Mutations in a minibinder against a RelE/StbE family toxin

The target was a RelE/StbE family addiction module toxin.

Target sequence: MAYEIIWQPRATNAAVRFLQEDPQGLAAVYEAVDALGEDPRPRGSFAFGSTDIRRLHVGDYRVLYVIEEAVIRIIVTSLGRVPG

Starting binder sequence: DPVYKGLSKKETEIIKEARIKGSKILEKISKVKGPDQLPVFEEGVDIFWDGASKILEIDKKHLKNKALKDLLQEWLNYLHLASLKVDELEAAQ

The two are predicted to dock like this:
Amino acid sequence: MAYEIIWQPRATNAAVRFLQEDPQGLAAVYEAVDALGEDPRPRGSFAFGSTDIRRLHVGDYRVLYVIEEAVIRIIVTSLGRVPG
Amino acid sequence: DPVYKGLSKKETEIIKEARIKGSKILEKISKVKGPDQLPVFEEGVDIFWDGASKILEIDKKHLKNKALKDLLQEWLNYLHLASLKVDELEAAQ
């Protein structure tokens, strides 16, 4: 059963800004986040204190998300870019 | 305040303390410049991480409380932004 993926407005707004500068990088981010629906704790994802608070690494991007196990849902909280 | 609806007294005090600590570090962050930035943002990571972890554990027991979930998401955003800033500042050294 696939997890429902919900993007918070702050994460969506960041994605829109990055899309203008780096469409291929954002395509990779969208693909990786979509894949969380089938695999919420992939190898490129790291626990951020709690096993349910995760940071996904996609190239230079970092995606902070939380897993809501009881309702099989992922909340994409924040998207940022680290220097290359 | 709708955040506290349905919460126990102990849960309410935990969230109130997290909000006080978060407000204080946000003020420090808004004022910091230059080489003092790294330790202030490191403190921010610690404070937001602690707050988010505690709010998450309470949110798990109150999944219908939208205001509490919004607060959790706000703290997680602060945690991530502070963490990204630490990464940036360390890379510049």

All structures were modeled, and each binding outcome was a prediction drawn from the modeled interface, not a measurement.

Introducing W to A at position 49 into the binder greatly increased its predicted affinity. In helix 2, W49 had hydrogen-bonded to the backbone of target F48 and rested against target G49. The alanine lay against target F48, joined by binder V45, while binder L56 reached target V66. Removing the bulky indole may have let the helix seat better, outweighing polar contacts lost by binder K69 and Q73. This variant became the incumbent.

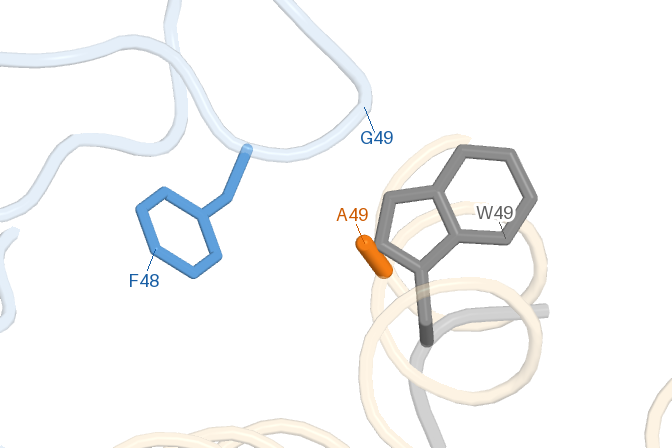
W to A at position 49, with the old side chain gray, the new one orange, and target F48 and G49 blue. Throughout, dashed lines are the polar contacts of just the one model drawn; the text goes by what most predictions agree on, which may be fewer bonds.

For the variant with N to K at position 77 and S to Q at position 83, predicted affinity declined sharply. Both helix 3 sites lost hydrogen bonds, to target R10 and R55 respectively, and binder D87 lost its salt bridge to target R62. Lysine beside arginine was plausibly repulsive, but neither mutation was tested alone.

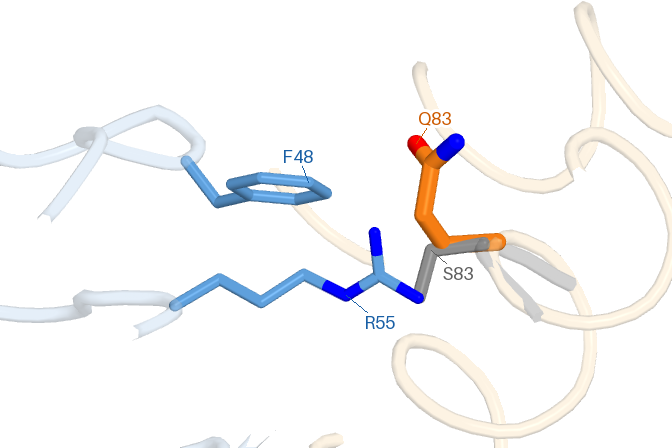
S to Q at position 83, with target F48 and R55.

With N to I at position 77 and H to R at position 80, the binder's modeled affinity fell steeply. In the incumbent, N77 hydrogen-bonded to target R10, and H80 lay against target S78 and L79. The variant could not be placed reliably on the target, leaving no new contacts to explain the loss.

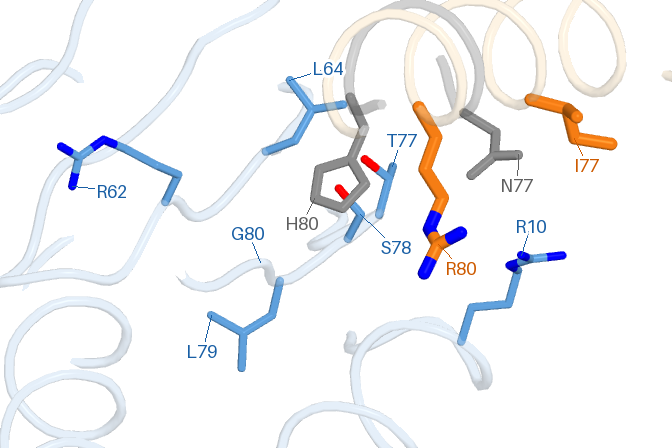
N to I at position 77 and H to R at position 80, with target R10, R62, S78 and L79.

Introducing E to S at position 57 left predicted affinity essentially unchanged. The helix 2 glutamate had sat near the like charge of target D52, whereas serine made no lasting contact. That repulsion apparently cost little, and the incumbent was retained.

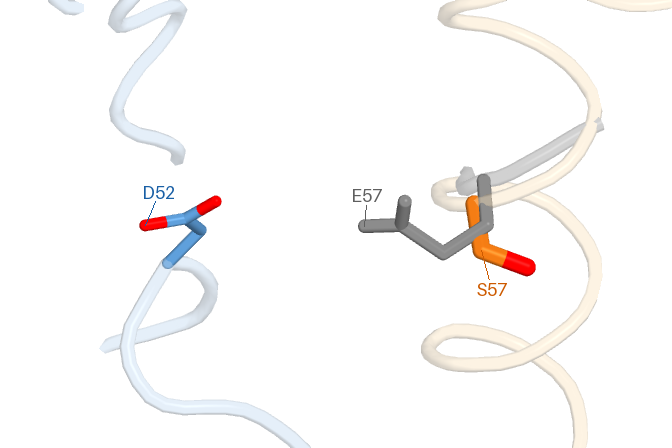
E to S at position 57, with target D52.

For the variant with H to D at position 80, computed affinity declined. Aspartate hydrogen-bonded to target S78 but gave up the histidine's contact with target L79, and binder S83 lost touch with target F48. The new bond may not have repaid the cost of partly burying a carboxylate.

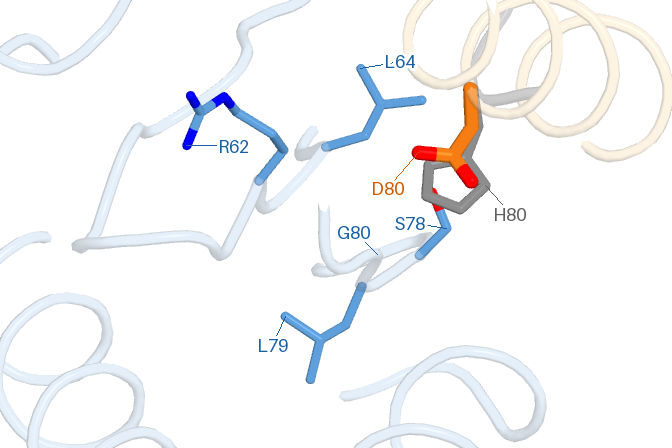
H to D at position 80, with target R62, L64, S78 and L79.

When the binder was modified by D to Q at position 87, its predicted affinity fell markedly. In helix 3, D87 had formed salt bridges with target R55 and R62. Neutral glutamine preserved only the contact with target V82, suggesting that negative charge was what mattered between these arginines.

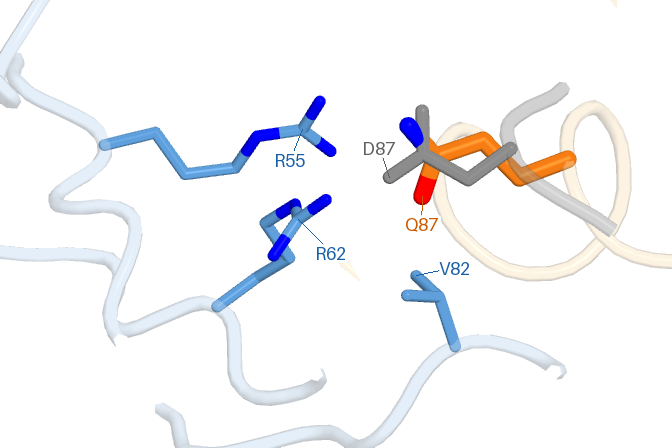
D to Q at position 87, with target R55, R62 and V82.

Introducing L to M at position 56 and L to Q at position 76 greatly decreased modeled affinity. These leucines, from helices 2 and 3, had together covered target strand residues I53, L64 and V66. No dependable binding geometry emerged for the variant. Polar glutamine probably suited that hydrophobic patch poorly, although methionine could also have contributed.

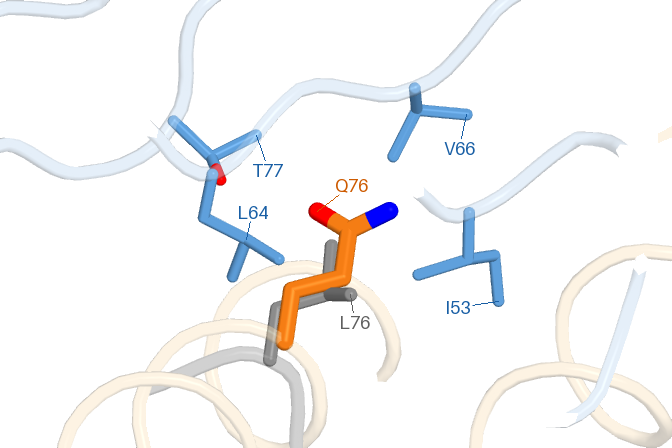
L to Q at position 76, with target I53, L64, V66 and T77.

For the variant with N to E at position 77 and H to G at position 80, predicted affinity improved. Glutamate replaced the hydrogen bond to target R10 with a salt bridge, while glycine only grazed target L64 and S78. Binder L79 took over from L76 against target L64, and binder K69 regained a salt bridge with target E68. Charge pairing, the room left by histidine, or both may have helped. The pair was carried forward in the new incumbent.

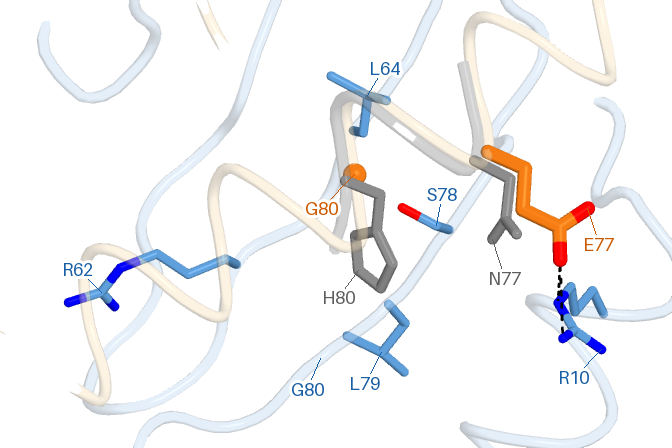
N to E at position 77 and H to G at position 80, with target R10, L64 and S78.

With S to V at position 53 and L to A at position 76, the binder's computed affinity fell sharply. In helix 2, valine could not keep the serine's hydrogen bond to the backbone of target G49. Alanine still touched target T77 but no longer reached target I53 or V66. Uncovering the hydrophobic patch was a likely cause, though the two effects were not separated.

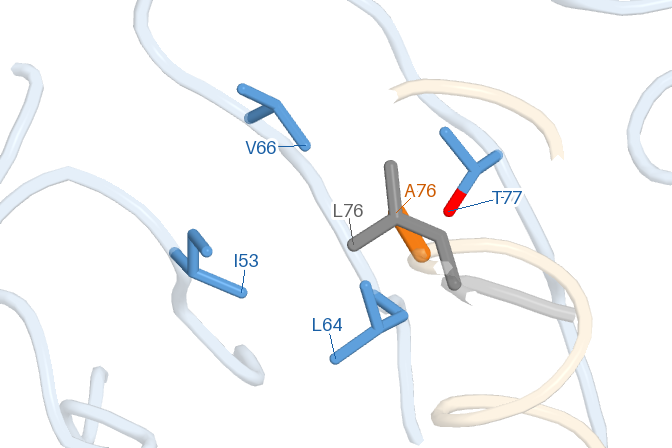
L to A at position 76, with target I53, L64, V66 and T77.

Introducing D to R at position 87 greatly decreased predicted affinity. The aspartate had paired with target R55 and R62, and the variant had no reliable placement. Charge reversal presumably turned attraction into repulsion, consistent with the earlier loss on neutralizing this site.

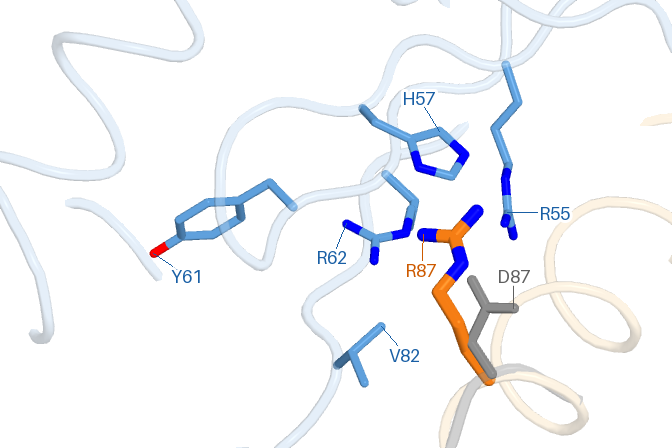
D to R at position 87, overlaid on the earlier design's pose, with target R55, R62 and V82.

For the variant with S to Q at position 83 and L to K at position 84, modeled affinity declined steeply. Binder S83 had hydrogen-bonded to target R55 and touched target F48, while binder L84 lay against target R62 and G80. The variant's complex was too uncertain to interpret, but crowding at 83 and a positive charge near target R62 were both possible causes.

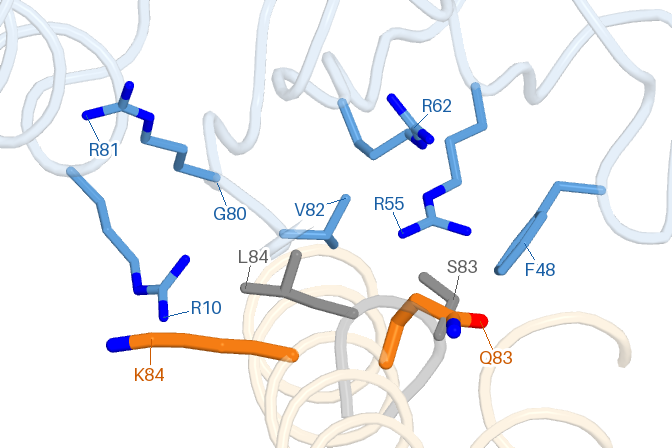
S to Q at position 83 and L to K at position 84, with target F48, R55, R62 and G80.

When the binder was modified by K to Y at position 60 and S to W at position 83, its predicted affinity fell greatly. In helix 2, tyrosine exchanged the lysine's salt bridge with target D52 for hydrogen bonds to that residue and the backbone of target I67. Tryptophan contacted target F48, R55 and L64 but lacked the serine's hydrogen bonds, and binder L79 parted from target F48. The added aromatic surface apparently did not make up for these losses.

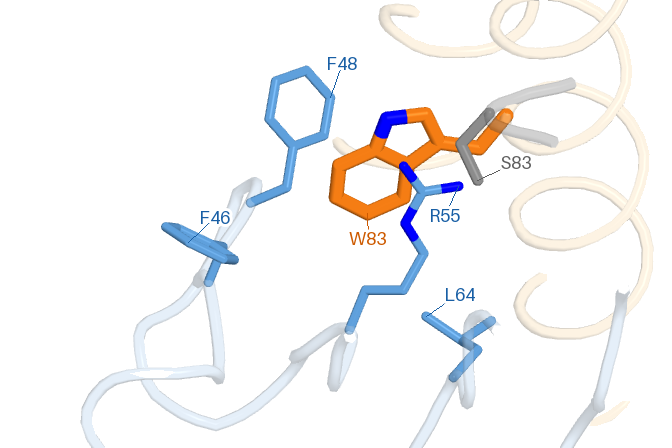
S to W at position 83, with target F46, F48, R55 and L64.

Introducing L to A at position 56 and L to R at position 84 strongly decreased computed affinity. Binder L56 had covered target I53 and V66, and binder L84 had met target R62 and G80. Without a trustworthy model of the variant, reduced hydrophobic contact and repulsion between arginines remained conjectures.

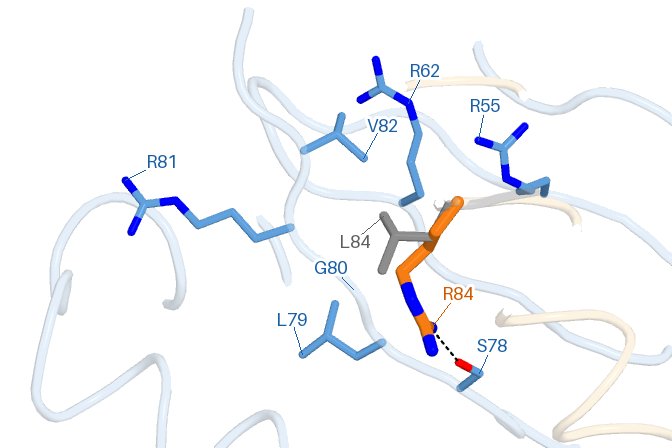
L to R at position 84, with target R55, R62, G80 and R81.

For the variant with Q to I at position 73 and L to D at position 81, both in helix 3, predicted affinity improved. Isoleucine settled against target Q8, which glutamine had only brushed. Aspartate formed a salt bridge with target R10, where leucine had made no persistent contact, and binder L76 recovered target L64. Either better packing or the added charge pair could have accounted for the gain. This variant became the incumbent.

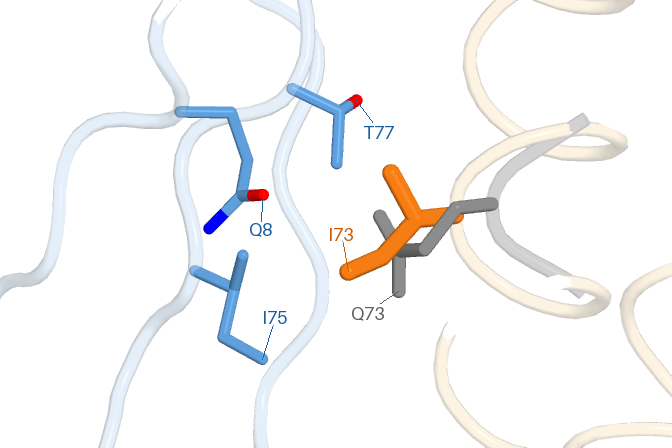
Q to I at position 73, with target Q8, I75 and T77.

With V to D at position 45 and I to V at position 73, the binder's modeled affinity held roughly steady. Valine at 73 kept the contact with target Q8. In helix 2, D45 only skimmed target F48 and A49 lost it, while binder S83 lost a hydrogen bond to target R55. The contacts did not explain why this cost so little. Neither mutation was kept.

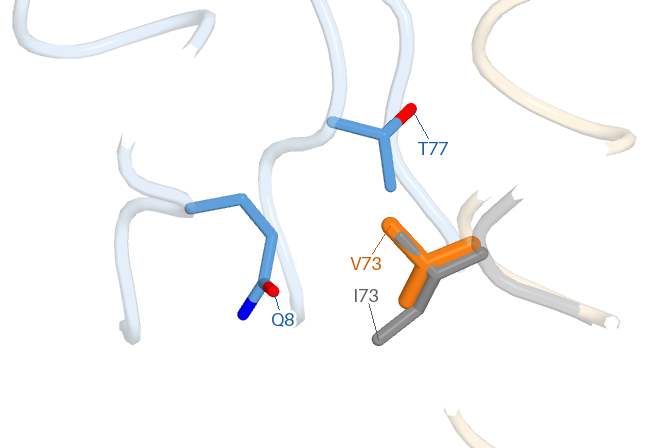
I to V at position 73, with target Q8 and T77.

Introducing S to Q at position 53 left predicted affinity about the same. Glutamine preserved the hydrogen bond to the backbone of target G49 and added contact with target G49 and S50. This loop seemed to accept a longer polar side chain without rewarding it, and the incumbent stood.

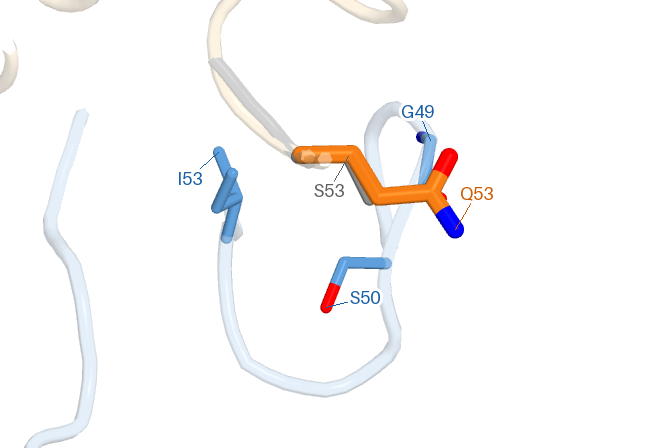
S to Q at position 53, with target G49, S50 and I53.

The best design carried A49, I73, E77, G80 and D81, and was predicted to bind far better than the starting binder.

Final binder sequence: DPVYKGLSKKETEIIKEARIKGSKILEKISKVKGPDQLPVFEEGVDIFADGASKILEIDKKHLKNKALKDLLIEWLEYLGDASLKVDELEAAQ

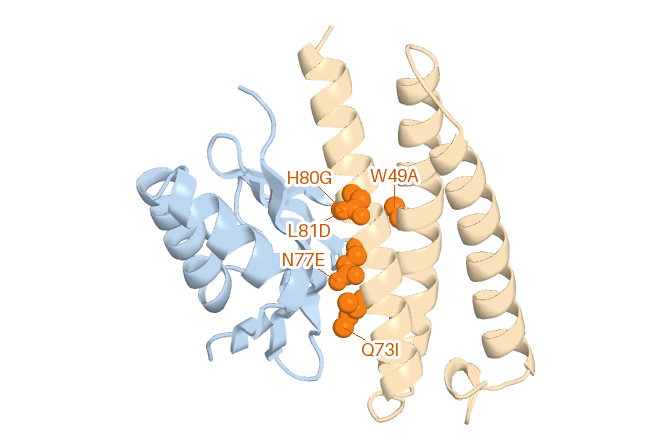
The whole final complex, with the target pale blue, the binder pale orange, and side chains that differ from the start as orange spheres.

Overall, the predictions favored a binder that met the target's arginines with acidic side chains and covered its hydrophobic strand surface. Binder D87, paired with target R55 and R62, had the clearest individual support. Binder E77 and D81 engaged target R10, although each arrived with a second mutation. Leucines at binder positions 56, 76 and 79 covered target I53, L64, V66 and F48, while binder L84 lay against target R62 and binder K60 paired with target D52.

The predictions also favored alanine over tryptophan at binder position 49 and a small hydrogen-bonding serine at 83. They accommodated glycine at 80, a branched aliphatic residue at 73, and serine or glutamine at 53. They argued against removing the negative charge at 87 or placing aspartate at 80. On the weaker evidence of paired mutations, they also disfavored positive charges at 77, 80 or 84, larger residues at 83, and replacing the leucines at 56 or 76.